The target is ketohydroxyglutarate aldolase from Nostocales: MSTVNIVVSVDDEHLHQILDAVTNLQAAGMSVENVMPEVGVISGSVDSTQLETLSQIEGVAAVEISRNMRAI

The starting design is an 86-residue minibinder: SEEEEFEEFKEWFERVMEELKEELAPFFDEEMYEAMRGILAAVKKKYKKKKKLSKSELRELVEKRMRKGFPDNFEQFKAIMEKHKQ

Predicted complex (target, then binder):
């Protein structure tokens, strides 16, 4: 099992409820590092086994594995 | 086709992102990069859901989020986006 860096986007219909999405992502095991509420993007890391679970959370448009620019 | 049209939009978006990295170097950081990646993913999902979004409509979806997320840099973003539209 490995931890991956991810970017989570919130759909348009749930942007004003982004903090609920953050709470639910954290409950599913995501370590949230940044929340960009105006953009609708939440970034951080999670165990790769939880990717499907995160993508099914209400208000989540997409979950993408990201390259961490800090590591470059 | 619809798939070909989105691939053209994605290529355009990636070119805009590369120019933003060069033009805004001191201000283009990891946060902005992650934001743009997330915006593209959200727009892709909306495109697949609605199916009839034009390039102009896809661009408006991107601009809406970028204007709210990066208001201080939006005019530079828009100038670069307009440069590649022609």
């Amino acid at each position: 099992m490995s931890t991956v860096n991810i970017v989570v986007s919130v759909d348009d219909e749930h942007l004003h409820q982004i903090l609920d999405a953050v709470t639910n992502l954290q409950a599913a095991g995501m370590s949230v590092e940044n929340v960009m509420p105006e953009v609708g993007v939440i970034s951080g890391s999670v165990d790769s086994t939880q990717l499907e679970t995160l993508s099914q959370i209400e208000g989540v448009a997409a979950v993408e594995i990201s390259r961490n620019m800090r590591a470059i | 086709s619809e798939e070909e049209e989105f691939e053209e939009f994605k290529e355009w978006f990636e070119r805009v992102m590369e120019e933003l990295k060069e033009e805004l170097a001191p201000f283009f950081d990891e946060e902005m990069y992650e934001a743009m990646r997330g915006i593209l993913a959200a727009v892709k999902k909306k495109y697949k859901k609605k199916k009839k979004l034009s390039k102009s409509e896809l661009r408006e979806l991107v601009e809406k989020r970028m204007r709210k997320g990066f208001p201080d840099n939006f005019e530079q973003f828009k100038a670069i986006m307009e440069k590649h539209k022609q």

The site is a set of target strands bearing hydrophobic side chains such as Val7 and Met36, with Val39 on an adjoining loop and the acidic Asp12, Glu38 and Glu64 nearby. The binder lays its second helix across these strands, while its third helix reaches the loops. Every structure and outcome here comes from a computer prediction, with nothing measured in the lab. Each variant is made from, and compared with, the best design so far, called the parent sequence.

Upon Tyr33Glu, Glu34Val and Ala41Val, all in helix 2, the complex is predicted to form far less readily. Position 33 loses its packing against the target's Met69, and position 34 trades target Val7 and a hydrogen bond to Ser43 for contact with Met36. The valine at 41 adds contact with target Ala62, apparently too little compensation.

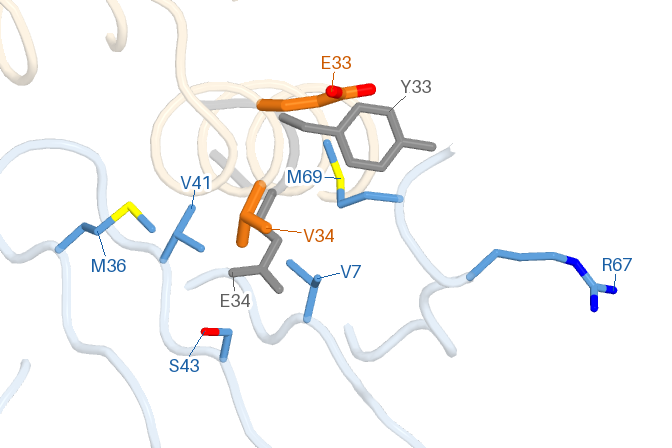
Glu34Val and Tyr33Glu, with old side chains in gray, new ones in orange, and target residues including Val7, Ser43 and Met69 in blue. Each close-up shows one of several predicted models, with close polar atoms joined by dashes; the text goes by what most predictions agree on, which may be fewer bonds.

Where Ala42Leu and Gly69Val are made, predicted affinity drops steeply, and the binder cannot be placed reliably. In the parent sequence, Ala42 grazes target Ser9 and Ala61, while Gly69 in helix 3 brushes target Glu38 and Val39. Either larger side chain might crowd the interface.

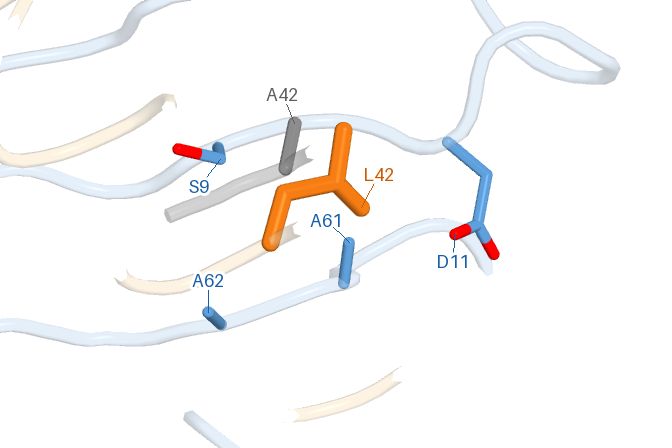
Ala42Leu beside target Ser9, Asp11, Ala61 and Ala62.

Modelled binding under Arg37Lys, Lys45Arg and Phe70Leu is severely impaired. Binder Lys45 had hydrogen-bonded to the backbone of target Val60 and Ala61, while the other two positions made little or no contact. With no trustworthy structure, the cost of these conservative mutations goes unexplained.

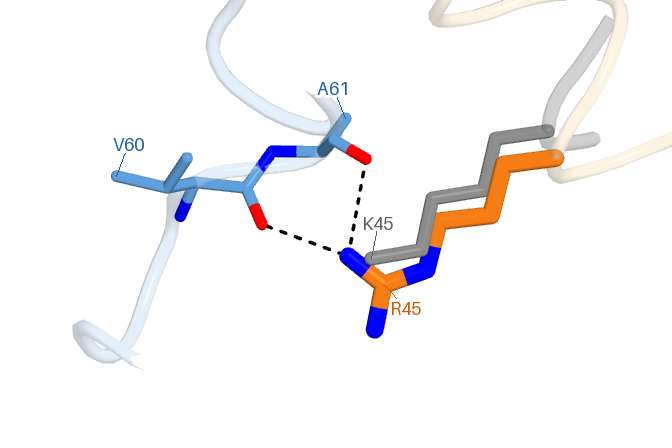
Lys45Arg with target Val60 and Ala61.

Next come Glu30Thr and Arg65Phe. Predicted affinity: much worse, with no dependable binding arrangement. Binder Glu30 had rested on target Met69. Arg65, in helix 3, had formed a salt bridge with target Asp12 and hydrogen bonds to the backbone of Val10 and Val39, none of which a phenyl ring can supply.

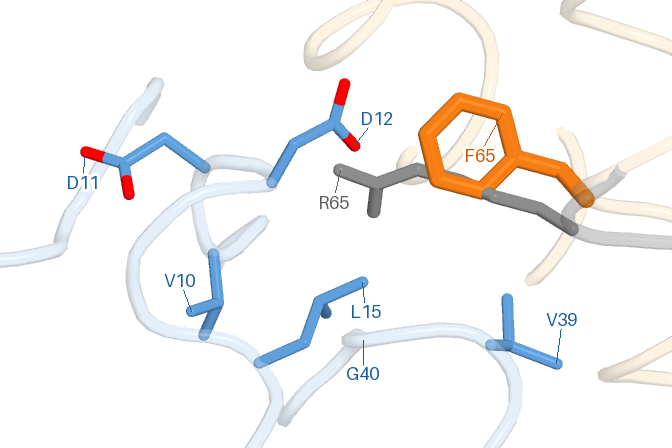
Arg65Phe laid onto the parent's pose, near target Val10, Asp12 and Val39.

Introduced together, Glu31Ser, Ala41Glu and Arg65Tyr are a major setback for predicted binding, leaving the binder's position uncertain. The arginine is gone again, position 31 shortens beside target Asn34 and Met36, and an acid replaces the alanine that lay against target Glu64. Any of these could contribute.

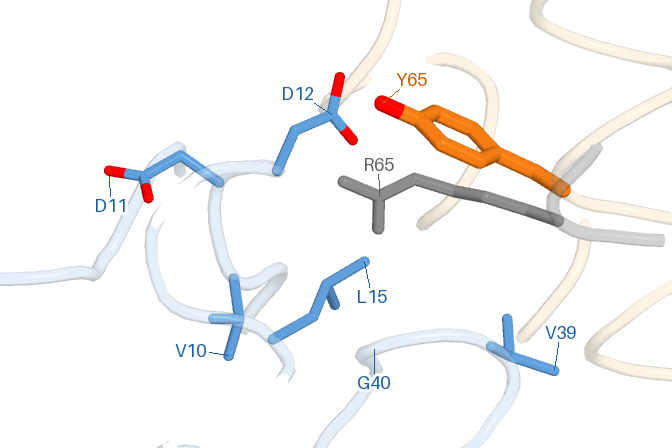
Arg65Tyr superimposed on the parent's pose, with target Val10, Asp12 and Val39.

If the binder is given Glu31His and Leu61Tyr, it is expected to bind far worse. Histidine still touches target Asn34 but loses glutamate's hydrogen bond to it, along with the packing on Met36. Tyrosine, like the leucine before it, only skims target Asp12, so the visible losses are at position 31.

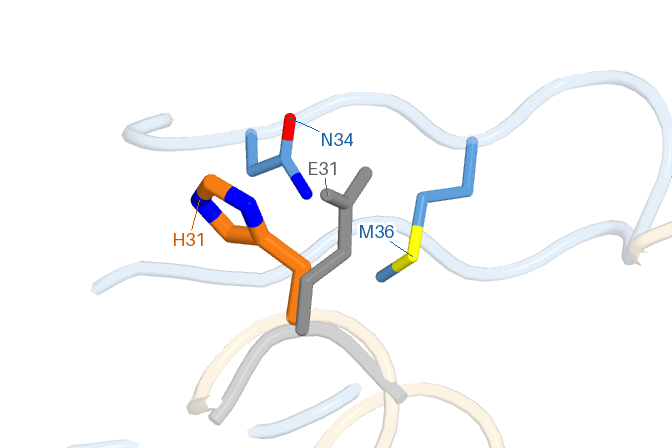
Glu31His next to target Asn34 and Met36.

Upon Glu31Ser, Ala41Glu and Ala42Ile, the modelled complex forms much less readily. Serine keeps the hydrogen bond to target Asn34 and isoleucine settles against Ser9, but the new glutamate sits close to target Glu64, where repulsion is plausible. Despite some new contacts along helix 2, binder Arg65 loses its bond to target Val10, and binder Lys68 leaves target Glu38.

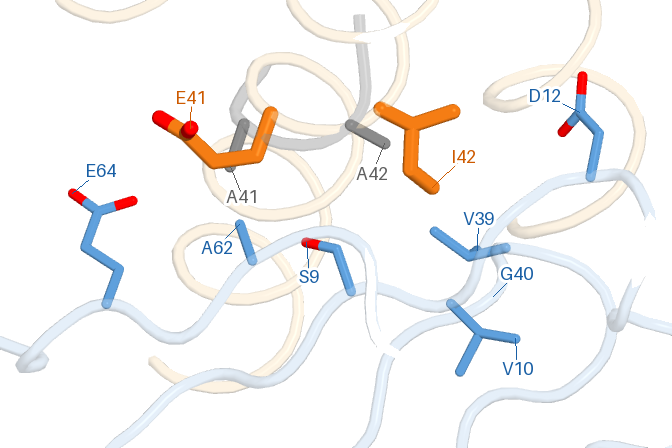
Ala41Glu and Ala42Ile among target residues including Ser9, Ala62 and Glu64.

Where Glu34Leu and Lys46Asp are made, computed affinity falls. Leucine preserves the packing on target Val7 but cannot hydrogen-bond to Ser43. At binder position 46, a salt bridge with target Asp12 becomes a meeting of negative charges. Both mutations give up a polar partner.

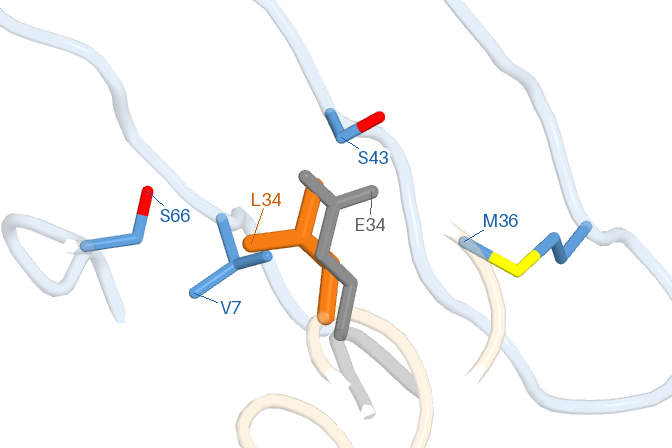
Glu34Leu with target Val7, Met36, Ser43 and Ser66.

Predicted binding under Arg37Pro, Gly38Tyr and Ala42Asp is badly impaired, and no convincing complex emerges. Proline tends to break a helix, and tyrosine needs room where glycine lay near target Val7, Ser9 and Val41. Aspartate adds a charge near target Ser9 and Ala61. All three are plausible liabilities for helix 2.

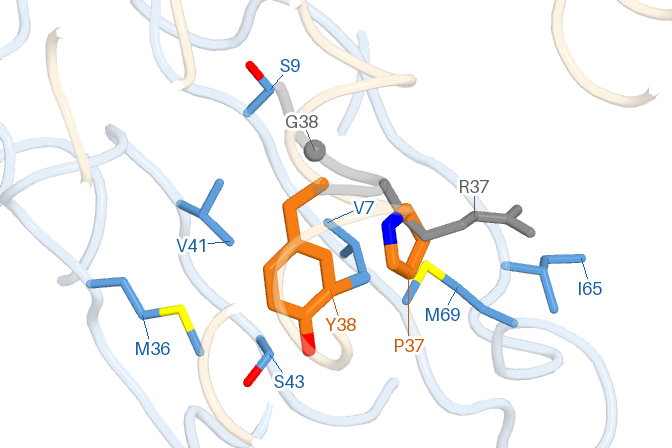
Gly38Tyr and Arg37Pro with target residues including Val7, Ser9 and Val41.

The next variant carries Ile39Ala, Arg65Met and Gly69Ala. Computed affinity: far lower, with the docking unresolved. All three positions had bordered the target's Val39. Trimming the isoleucine removes hydrophobic surface, and methionine lacks arginine's charge and hydrogen-bond donors, so the hold on this loop probably suffers.

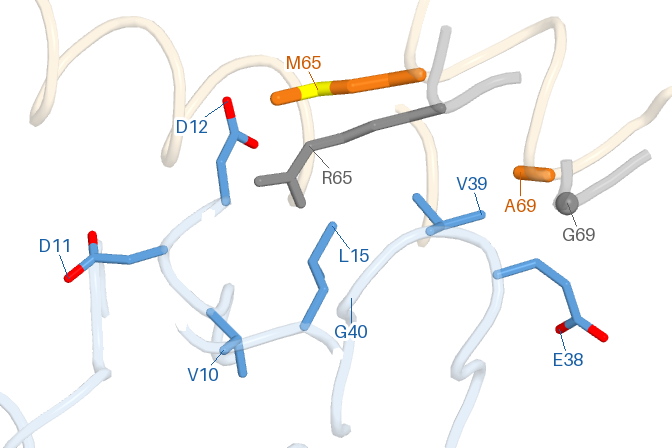
Arg65Met and Gly69Ala near target Asp12, Glu38 and Val39.

Introduced into this binder, Glu30Ile, Glu34Ser and Leu61Ser are a setback for modelled binding. Isoleucine maintains contact with target Met69, while position 61 loses its faint touch on target Asp12. Serine at 34 only grazes target Val7 and makes no bond to Ser43, suggesting that reach matters here as well as polarity.

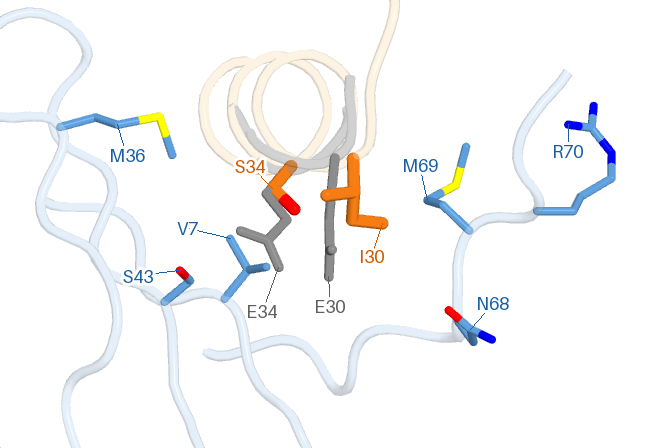
Glu34Ser and Glu30Ile with target residues including Val7, Ser43 and Met69.

Given Glu31Met, Ala41Tyr and Arg65Leu, the binder is predicted to bind much worse and finds no reliable placement. Hydrophobic side chains replace the polar partners of target Asn34 and Asp12, and a bulky ring arrives where alanine met target Glu64. Every variant lacking Arg65 has fared this way, though always with other mutations present.

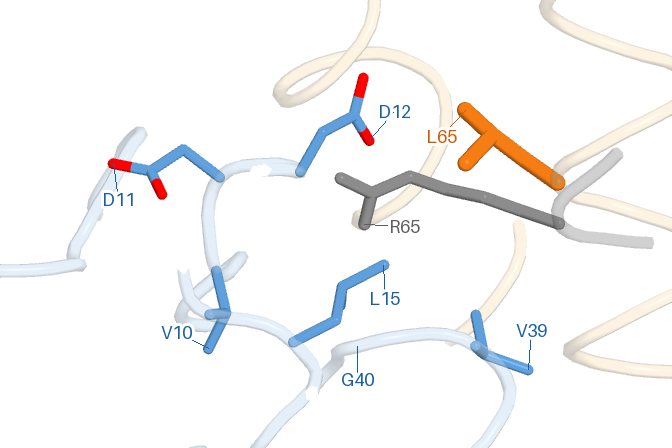
Arg65Leu overlaid on the parent's pose, beside target Val10, Asp12 and Val39.

Upon Leu20Val, Lys45Glu and Asn73Lys, the complex is predicted to form more readily. Position 45 gives up its hydrogen bonds to the target backbone and lies against target Ala61 and Ala62. Binder positions 20, in helix 1, and 73, in a loop, make no lasting target contact before or after. The contacts do not clearly explain the gain. This variant becomes the parent sequence.

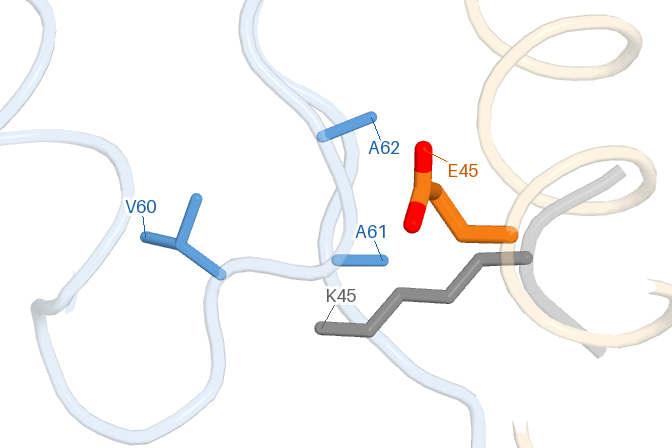
Lys45Glu alongside target Val60, Ala61 and Ala62.

Where Glu31Arg and Glu45Arg are made, expected affinity declines. Arginine at 31 stays against target Met36 but loses the hydrogen bond to Asn34. Arginine at 45 recovers a backbone bond to target Val60 while leaving Ala62, so restoring that bond is not enough to carry the pair.

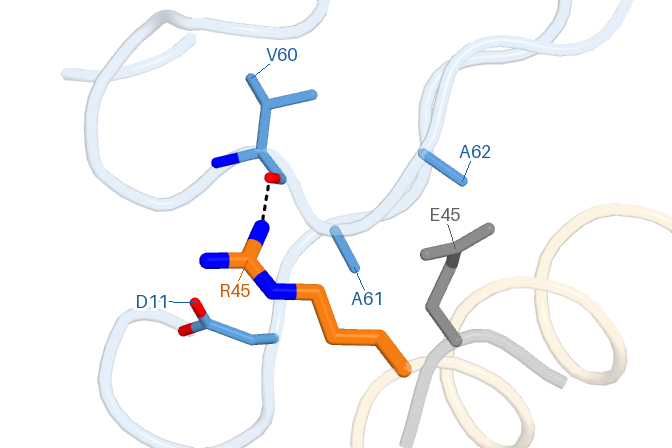
Glu45Arg with target Asp11, Val60, Ala61 and Ala62.

Modelled binding under Arg37Met, Ala42Leu and Lys68Arg is improved. Methionine packs against target Val7, where the old arginine had no steady partner. Binder Arg68 retains the packing on target Glu38, adding a bond to its backbone and a salt bridge with Asp12. Meanwhile binder Lys46 switches from target Asp12 to Asp11, and binder Lys44 pairs with target Glu64.

All three mutations are carried forward. Leu42 makes only glancing contacts, but its acceptance here points to Gly69Val as the likelier problem in their earlier pairing, although the surrounding sequence has changed.

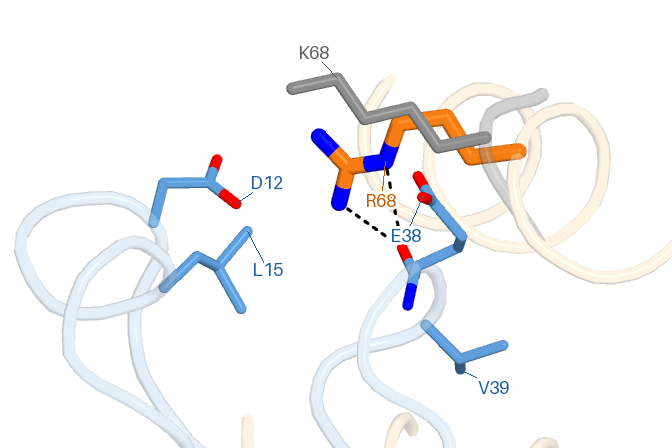
Lys68Arg amid target Asp12, Leu15, Glu38 and Val39.

Next come Met17Glu and Lys44Arg. Predicted affinity: worse. Arginine preserves the salt bridge with target Glu64, and position 17 has no stable target contact in either form, so the interface offers no clear reason. A charge replacing methionine in helix 1 may disturb the binder's own packing.

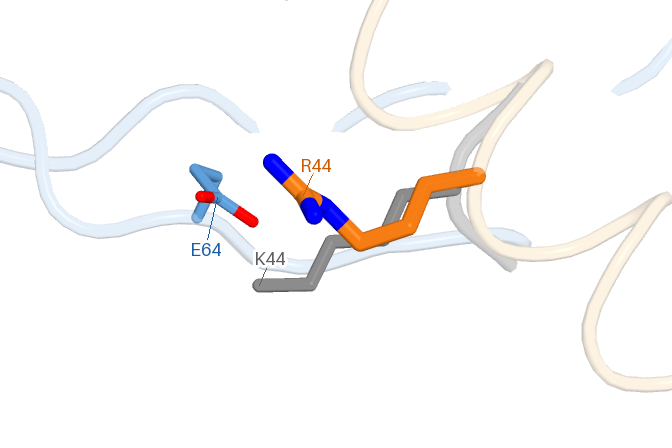
Lys44Arg with target Glu64.

Introduced together, Glu31Lys, Gly38Ala and Leu42Ala are a large setback for computed binding. Lysine loses the hydrogen bond to target Asn34, and position 42 no longer brushes target Asp11. The new methyl group at 38 touches target Val7 and Val41, but binder Glu34, Ala35 and Met37 lose packing on target Ser43, Val39 and Val7, respectively. Even alanine may wedge the helix away from the strands.

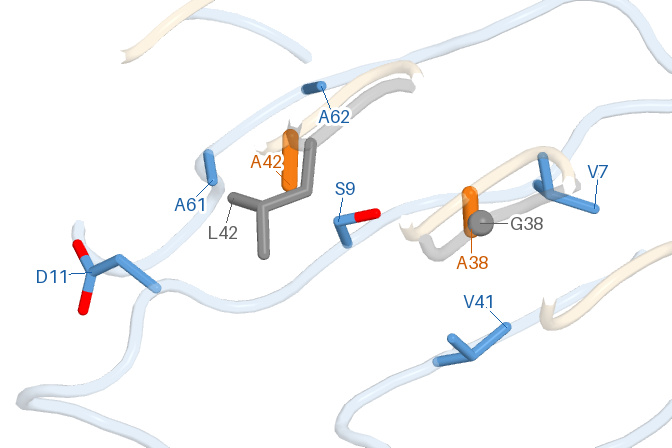
Gly38Ala and Leu42Ala with target residues including Val7, Ser9, Asp11 and Val41.

If the binder is given Glu30Arg and Glu31Ser, it is expected to bind better. Glutamate at 30 only skims target Met69 in the parent sequence, whereas arginine packs against it and forms a salt bridge with target Glu33. Serine gives up target Met36 but keeps the hydrogen bond to Asn34, which suggests that its earlier poor showings owed more to the accompanying mutations. Both mutations are kept.

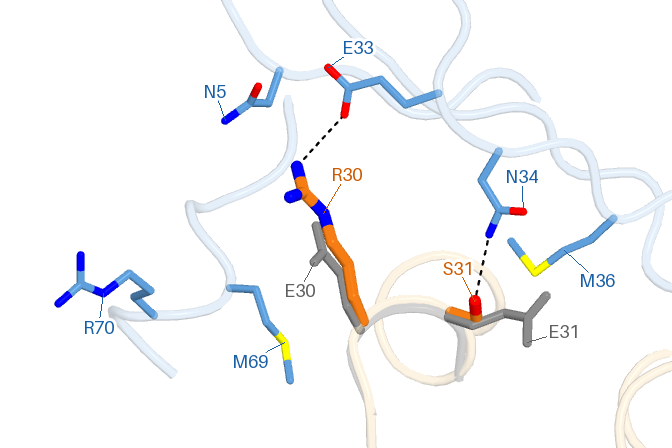
Glu31Ser and Glu30Arg near target Glu33, Asn34, Met36 and Met69.

That variant is the best overall, with predicted binding far better than the start and a confidently modelled interface. It carries Leu20Val, Glu30Arg, Glu31Ser, Arg37Met, Ala42Leu, Lys45Glu, Lys68Arg and Asn73Lys.

Its sequence is: SEEEEFEEFKEWFERVMEEVKEELAPFFDRSMYEAMMGILALVKEKYKKKKKLSKSELRELVEKRMRRGFPDKFEQFKAIMEKHKQ

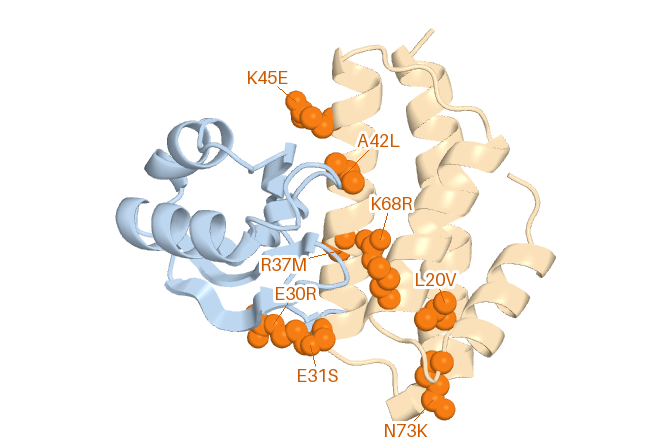
The whole final complex, with the target in pale blue, the binder in pale orange, and side chains that differ from the start as orange spheres.

The predictions favor a helix lying close against the target's hydrophobic patch. Binder Ala35, Met37 and Ile39 cover target Val7, Met36 and Val39, and glycine at 38 appears to allow the close approach. Beside them, the favored designs keep a glutamate at 34 that reaches target Ser43, and a side chain at 31, serine or glutamate, that hydrogen-bonds to target Asn34. The binder's aromatic Phe28 and Tyr33 rest on target Met69 and Ile72.

Around that patch, the predictions favor positive side chains facing the target's acids. Arginines at binder positions 65 and 68 pair with target Asp12 while bonding to the target backbone. Binder Arg30, Lys44 and Lys46 meet target Glu33, Glu64 and Asp11, respectively. The preference is local, since the best design has glutamate at 45.

Because the mutations always came in groups, the cautions are inferences. The predictions argue against replacing Arg65 or Glu34, enlarging the glycines at 38 and 69, losing the hydrogen bond from position 31, and placing acids at binder positions 41 or 46, where they face the target's own negative charges.